# Side-chain changes in a nanobody designed against a Jatrophihabitans anti-sigma factor antagonist

The target is an anti-sigma factor antagonist from Jatrophihabitans, or possibly one domain of it.

Target sequence: MSSLSLSARRENGTAVLSLDGELDLATVPALRDTALAELGEPGTATLVLDLARLTFLDSTGIGCWIELRNHAEGAGKELALRAVPAAARRTVTIAGLAPVFGIDAS

Starting nanobody, numbered sequentially along the chain: EVQLVESGGGLVQAGGSLGLSCSASGLTFSAYTMGWYRQAPGKQREFVARITRIGNTNYADTVKGRFTISRDNAKNTVYLQMNSLKPEDTAVYYCSSKNFMGTTYWGQGTLVTVSS

Folding the sequences together gives this model.
Amino acid sequence: MSSLSLSARRENGTAVLSLDGELDLATVPALRDTALAELGEPGTATLVLDLARLTFLDSTGIGCWIELRNHAEGAGKELALRAVPAAARRTVTIAGLAPVFGIDAS
Amino acid sequence: EVQLVESGGGLVQAGGSLGLSCSASGLTFSAYTMGWYRQAPGKQREFVARITRIGNTNYADTVKGRFTISRDNAKNTVYLQMNSLKPEDTAVYYCSSKNFMGTTYWGQGTLVTVSS
């Protein structure tokens, strides 16, 4: 079966895209395509990636999140992460990307 | 810890102008999307304006052309210039900040009253 399952729901100006499984080189294209489609909807001001069920993350996944954030900001929209697992937070921090994510020392 | 402190609220006549500011501390300001929301008596808090970390802006339809959001990363401050004010703009105005990890911080609010 797929190593990443994506489900979307909409609530007013916010789209929530839930990631279930592994985000890596093989699964990034599916996330990118789905997220860009959600960001393209005229009524969407914010896209939230719900990571409660994310089980694996590597540097290609992190790069995808940054690419999507830049795309959203260029369109005057917002991308945010939700329910970031501790392992994913550590991966971001070890990669030296804490400042990019706005993770402050406190 | 993150703290947001709004200032500049007060009483103003309809058609007038008022500038709000929000000083932020305890954060890497340049990494945050900053925003303004407002809450009128008996209503839910509503979006007013947002400015991304790279400077792109978005406004609620009800304030477009009248309000301008801006930021000064060197001063850790976000501003809301409000022109052509209407009684319907009366509300407590809240500063917000959101990081990429989805954490949102709120200020305590500043009251703006627009009299007719």

All structures and changes in binding described here are computational predictions, not experimental observations.

## K to P at position 98

The first candidate changes K to P at position 98, in the binder's CDR3. The starting design, which is the first incumbent, cannot be placed reliably on the target, so K98 has no assignable partners. The candidate ranks worse, and its placement is also uncertain. Proline removes a charge and a backbone hydrogen-bond donor, and either loss might matter.

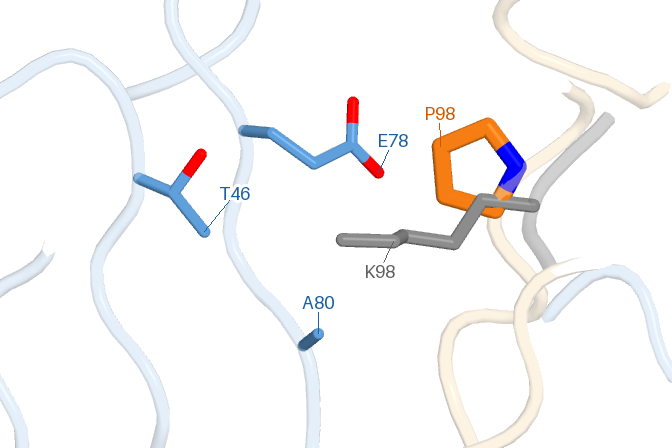
K to P at binder position 98 near target T46, E78 and A80, with the old side chain gray, the new one orange and target residues blue. Only one of the repeated predictions is pictured each time, with dashes for its possible hydrogen bonds; the text goes by what most predictions agree on, which may be fewer bonds.

## F to N at position 100

Also in CDR3, F to N at position 100 replaces an aromatic ring, whose contacts are unresolved, with a small amide. The change is predicted to be deleterious. No dependable binding geometry emerges, so the loss of hydrophobic surface is only a possible explanation.

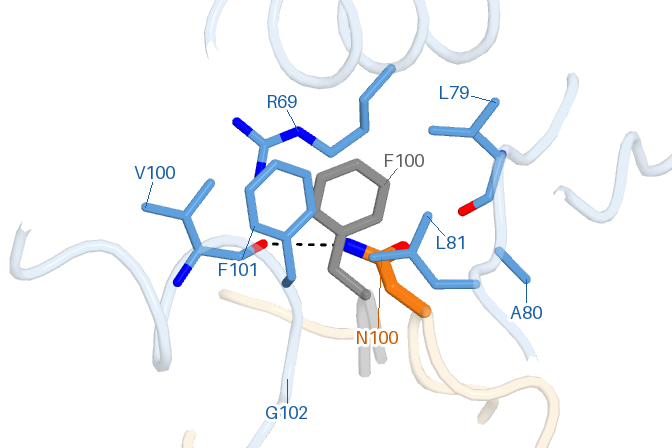
F to N at binder position 100, with target R69, L79, L81 and F101.

## Y to W at position 32

Y to W at position 32 enlarges a CDR1 aromatic residue that has no established partners. This is predicted to impair binding. The complex remains ill defined and offers no structural reason.

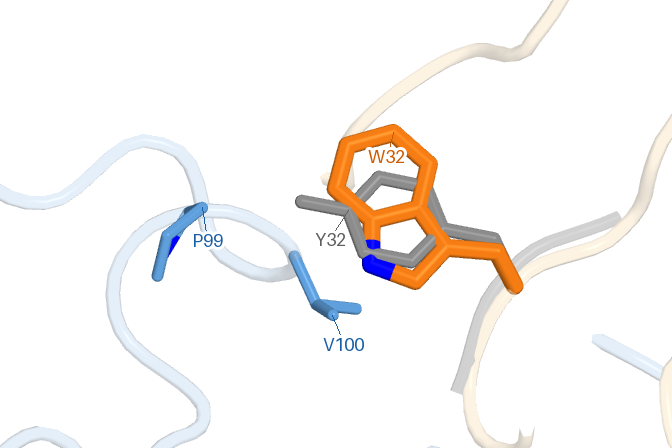
Y to W at binder position 32, with target P99 and V100 and the old binder superimposed on the new pose.

## G to V at position 102

G to V at position 102 adds a branched side chain in CDR3, where the glycine's surroundings are uncertain. The candidate ranks worse. Valine may be too bulky or restrictive here, although the model is too unsettled to show this.

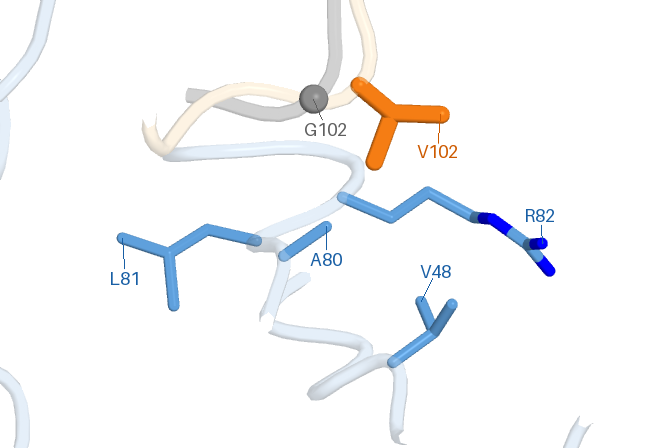
G to V at binder position 102, with target A80, L81 and R82.

## A to G at position 31

A to G at position 31 removes a methyl group from CDR1, again with no reliable contacts to consult. The change is predicted to be neutral. The binder's orientation stays unresolved, and the incumbent is retained.

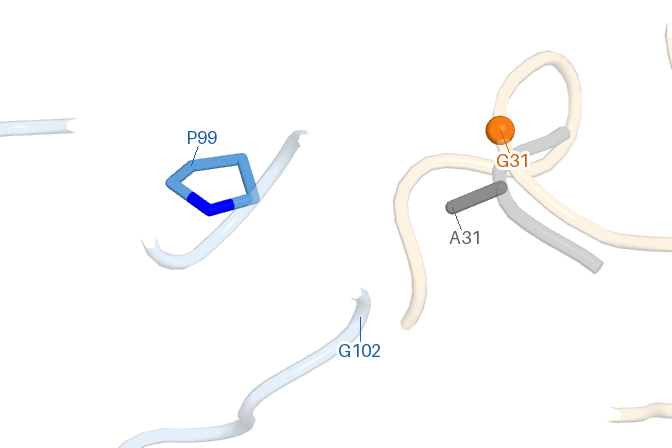
A to G at binder position 31, with target P99 and G102.

## R to H at position 53

In CDR2, R to H at position 53 exchanges a long cation, with no defined partners yet, for a shorter, mostly uncharged ring. The prediction is that this is damaging. Lost reach or charge could be responsible, but there is no trustworthy complex to test the idea against.

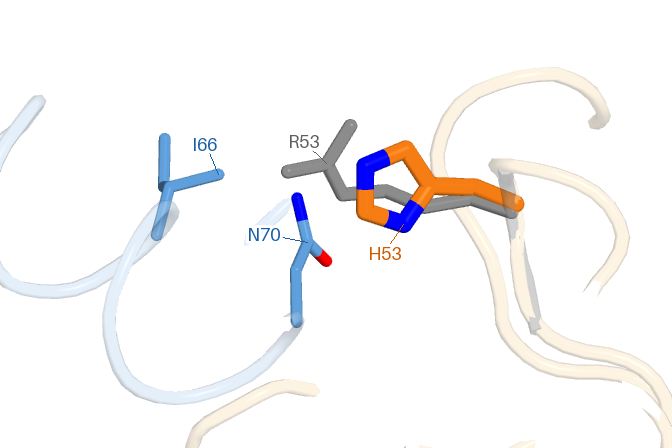
R to H at binder position 53, with target I66 and N70 and the old binder superimposed on the new pose.

## F to Y at position 100

F to Y at position 100 adds a hydroxyl to the CDR3 ring, whose environment is still unknown. Conservative as it is, the change ranks worse, and the placement remains doubtful. Together with the asparagine result, this suggests that polar groups are unwelcome here.

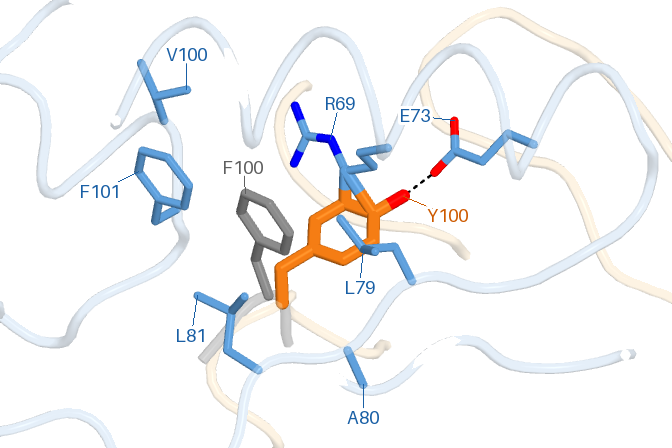
F to Y at binder position 100, with target R69, E73, L79, L81 and F101.

## T to L at position 52

T to L at position 52 replaces a small polar CDR2 residue, which has no assignable contacts, with a larger hydrophobic one. This is predicted to be advantageous, and the candidate becomes the incumbent.

The binder now adopts a well-defined position. Its L52 rests against target E73, G76 and K77, where a helix gives way to a loop. Glutamate and lysine have nonpolar stems, and leucine probably helps by covering these and the exposed glycine.

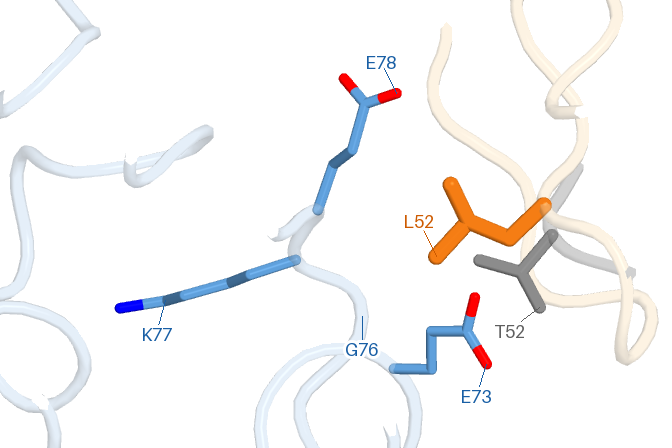
T to L at binder position 52, with target E73, G76, K77 and E78.

## M to L at position 101

The next candidate changes M to L at position 101 in CDR3. The methionine lies against a largely hydrophobic patch formed by target V84, R89, F101 and I103. The change is predicted to be deleterious.

Leucine touches the same residues, and binder R50 and L52 even gain contact with target E78, so the contacts do not explain the result. The flexible, unbranched methionine may simply fit the patch more closely.

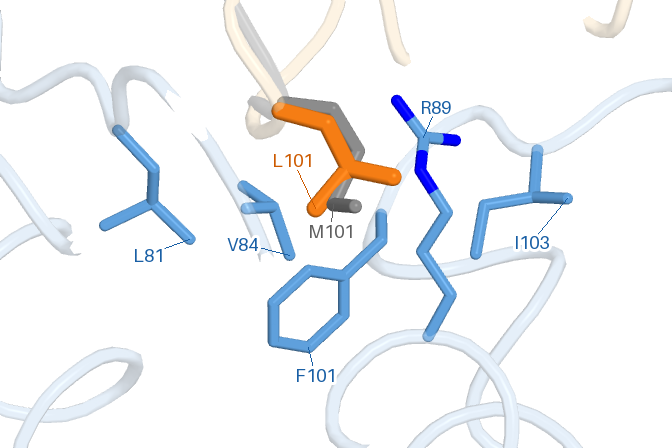
M to L at binder position 101, with target V84, R89, F101 and I103.

## R to S at position 53

R to S at position 53 shortens a side chain that now lies along a target helix. The arginine forms a salt bridge with E73, hydrogen-bonds to N70 and contacts both E73 and the like-charged R69. The candidate ranks far worse.

The model no longer settles on a binding geometry. Serine has neither the charge nor the length to replace these interactions, which evidently outweigh any repulsion from target R69.

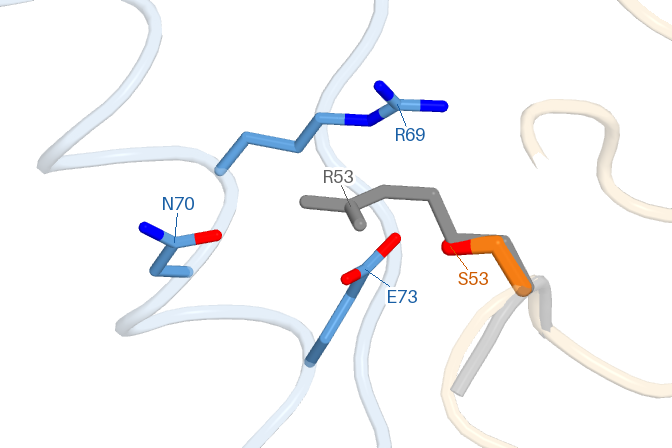
R to S at binder position 53, superimposed on the earlier pose, with target R69, N70 and E73.

## T to I at position 33

In CDR1, T to I at position 33 removes a hydroxyl that hydrogen-bonds to E78 on a target strand. The change is predicted to improve binding greatly and is carried forward.

Isoleucine makes nonpolar contact with E78, and binder K98 now lies against that glutamate too. The backbone of binder R53 gains a hydrogen bond to target E73, while binder N56 loses one to the E73 backbone. A plausible reading is that binder R50 and K98 already satisfy the charge of E78, making close packing more valuable than another polar partner.

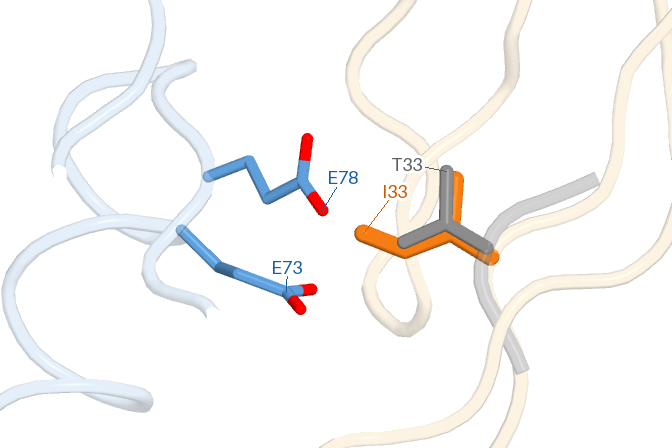
T to I at binder position 33, with target E73 and E78.

## F to M at position 100

F to M at position 100 alters a residue now seen to contact target W65, R69, L79, A80, L81 and F101. Its backbone also hydrogen-bonds to those of target L81 and F101. The substitution is predicted to impair binding.

Methionine keeps the backbone bonds, but its packing no longer extends to L79, A80 and L81. Binder A31 also loses its backbone hydrogen bond to target R69. Hydrophobicity alone seems insufficient, with the broad ring needed to span the site from helix to strand.

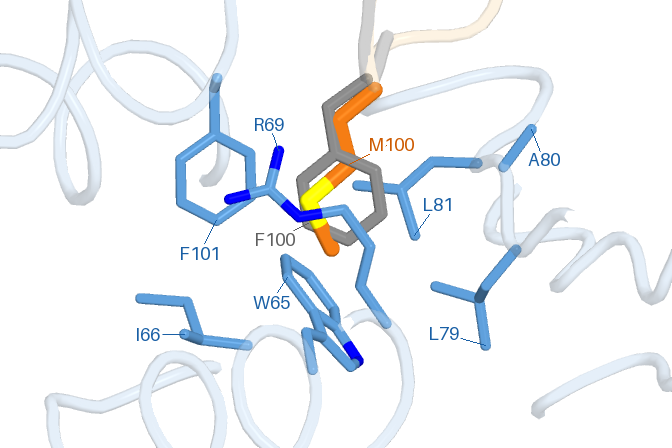
F to M at binder position 100, with target W65, R69, L79, A80, L81 and F101.

## R to K at position 50

R to K at position 50 conserves a positive charge in CDR2. The arginine pairs with target E78 and hydrogen-bonds to T46 and the backbone of A45. The change is predicted to be severely damaging.

Lysine preserves the salt bridge but neither hydrogen bond. The backbones of binder A31 and R53 also lose their bonds to target R69 and E73, respectively. Arginine's forked guanidinium group can engage several acceptors at once, which probably steadies the wider interface in a way lysine cannot.

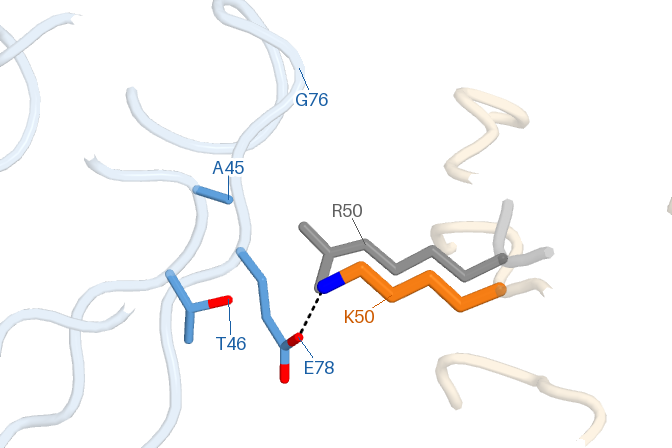
R to K at binder position 50, with target A45, T46 and E78.

## N to K at position 99

N to K at position 99 lengthens a CDR3 residue that sits against target G102 and hydrogen-bonds to its backbone. The candidate ranks far worse and can no longer be positioned reliably. A short amide suits close approach to an exposed backbone, whereas lysine probably overshoots it and brings an unpaired charge.

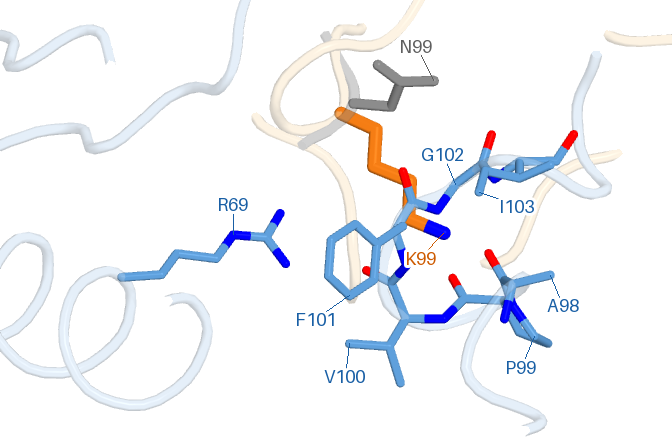
N to K at binder position 99, superimposed on the earlier pose, with target R69 and P99 through I103.

## R to F at position 53

R to F at position 53 puts an aromatic ring in place of the arginine that contacts target R69, hydrogen-bonds to N70 and forms a salt bridge with E73. This is predicted to be strongly deleterious, and the defined binding geometry disappears.

Phenylalanine offers bulk but cannot supply those polar side-chain interactions. Histidine, serine and phenylalanine all fall short, which points to a need for length and positive charge together.

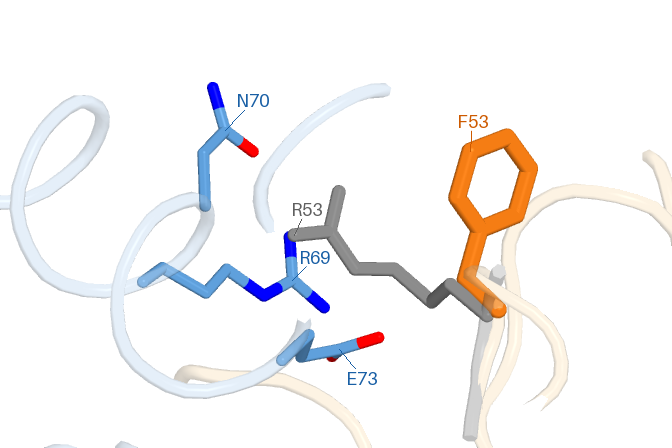
R to F at binder position 53, superimposed on the earlier pose, with target R69, N70 and E73.

## G to S at position 102

G to S at position 102 adds a small polar side chain where the binder's glycine only grazes target L81. The change is predicted to be tolerated, with no clear gain, so glycine stays.

Serine bonds to the L81 backbone through both its own backbone and its hydroxyl. In CDR2, however, L52 loses contact with target E73, and R53 loses hydrogen bonds to target N70 and E73. These effects may cancel. Given the earlier valine result, the position appears to prefer small residues.

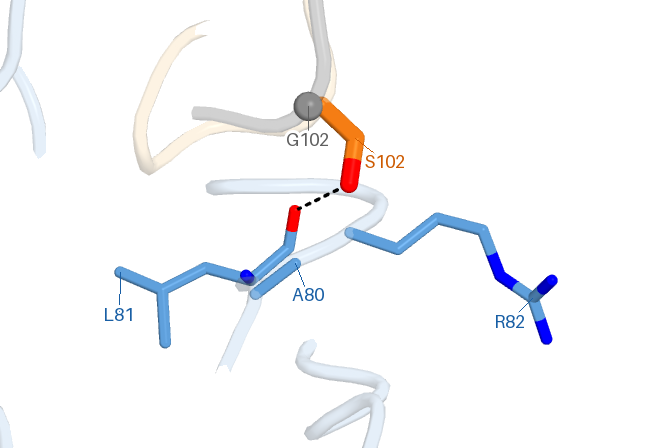
G to S at binder position 102, with target A80, L81 and R82.

## K to I at position 98

K to I at position 98 replaces a CDR3 lysine that lies against target E78 and forms a salt bridge with it. The change is predicted to impair binding severely, and the binder's placement becomes uncertain.

Isoleucine, like proline, cannot pair with the carboxylate. It is advantageous beside this same glutamate at position 33, but that change presumably works because the neighboring positive charges remain.

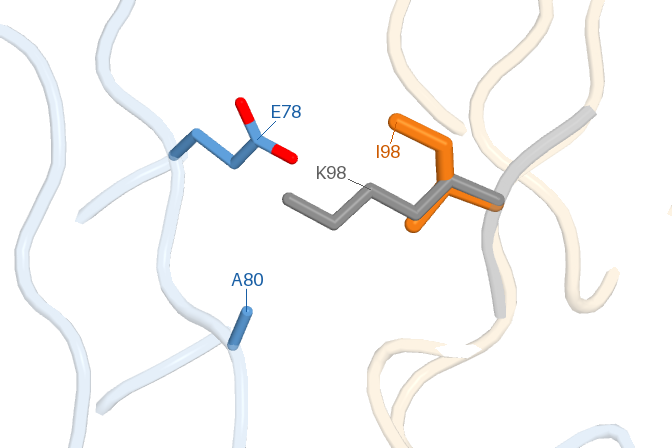
K to I at binder position 98, with target E78 and A80.

## F to V at position 100

F to V at position 100 shrinks the side chain that reaches from target W65 and R69 to L79, A80, L81 and F101. The candidate ranks far worse.

Valine's packing is confined to target R69 and F101, and its backbone bond survives only with L81. Binder R50 loses its bond to target T46, and binder L52 leaves target K77. New contacts, from binder N56 to the target's E73 backbone and binder M101 to target L81, apparently do not compensate. Valine probably leaves much of the site unfilled.

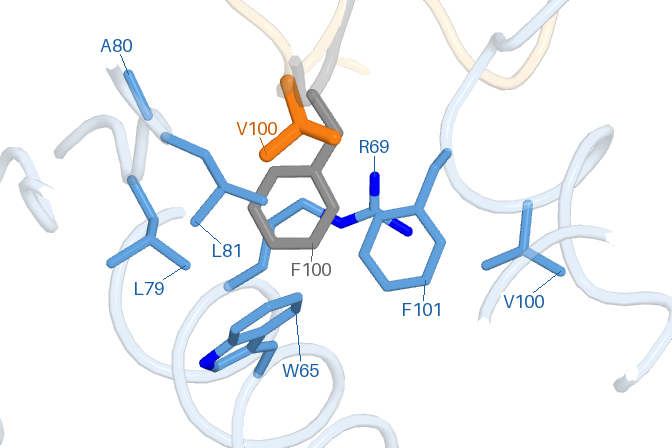
F to V at binder position 100, with target W65, R69, L79, A80, L81 and F101.

## I to N at position 54

I to N at position 54 introduces an amide in CDR2, where isoleucine rests against target E73. The change is predicted to be beneficial and is kept.

Asparagine maintains that contact and adds a hydrogen bond to the E73 backbone, and binder N56 regains its own bond there. Carbonyls at the end of a helix often lack partners, so a small hydrogen-bond donor probably suits this spot better than a hydrocarbon.

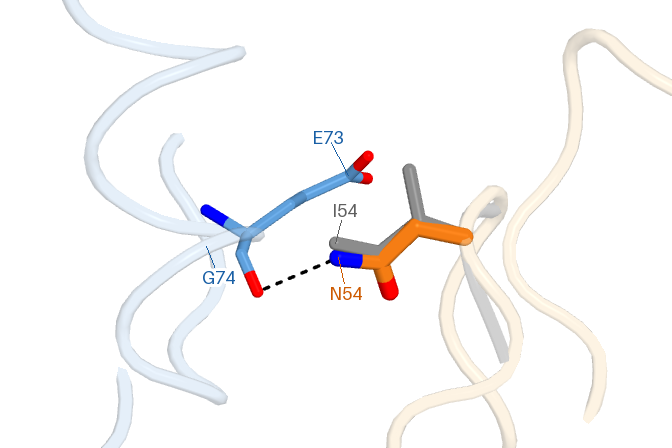
I to N at binder position 54, with target E73 and G74.

## The final design

The best design combines T to L at position 52, T to I at position 33 and I to N at position 54. It ranks far better than the starting nanobody and has a confidently modelled interface.

Final sequence: EVQLVESGGGLVQAGGSLGLSCSASGLTFSAYIMGWYRQAPGKQREFVARILRNGNTNYADTVKGRFTISRDNAKNTVYLQMNSLKPEDTAVYYCSSKNFMGTTYWGQGTLVTVSS

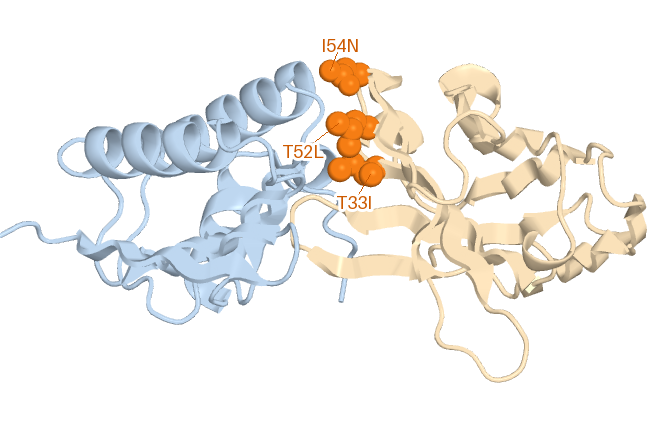
The whole final complex, with the target pale blue, the binder pale orange and the side chains that differ from the start as orange spheres.

## What the predictions favor against this target

CDR3 supplies the hydrophobic center. The predictions favor phenylalanine at binder position 100, filling the site around target W65, L79, L81 and F101, and methionine at 101, covering target V84, F101 and I103. Beside them, a short amide at binder position 99 meets the backbone of target G102, and binder position 102 is best kept small.

Target E78 calls for both charge and packing, provided by binder R50, K98 and I33. Position 50 favors arginine specifically, which also reaches target A45 and T46. Around target E73, the preferred combination is arginine at binder position 53 for the salt bridge, leucine at 52 for packing and asparagine at 54 for the backbone hydrogen bond. Binder N56 and N58 add further bonds to the backbone of target E73 and G76.

The predictions argue against removing the positive charge at binder positions 53 or 98, placing a smaller or more polar residue at 100, or introducing lysine at 99, valine at 102 or tryptophan at 32. Even lysine for R50 and leucine for M101 are disfavored, so these positions appear to depend on side-chain shape as well as chemical class.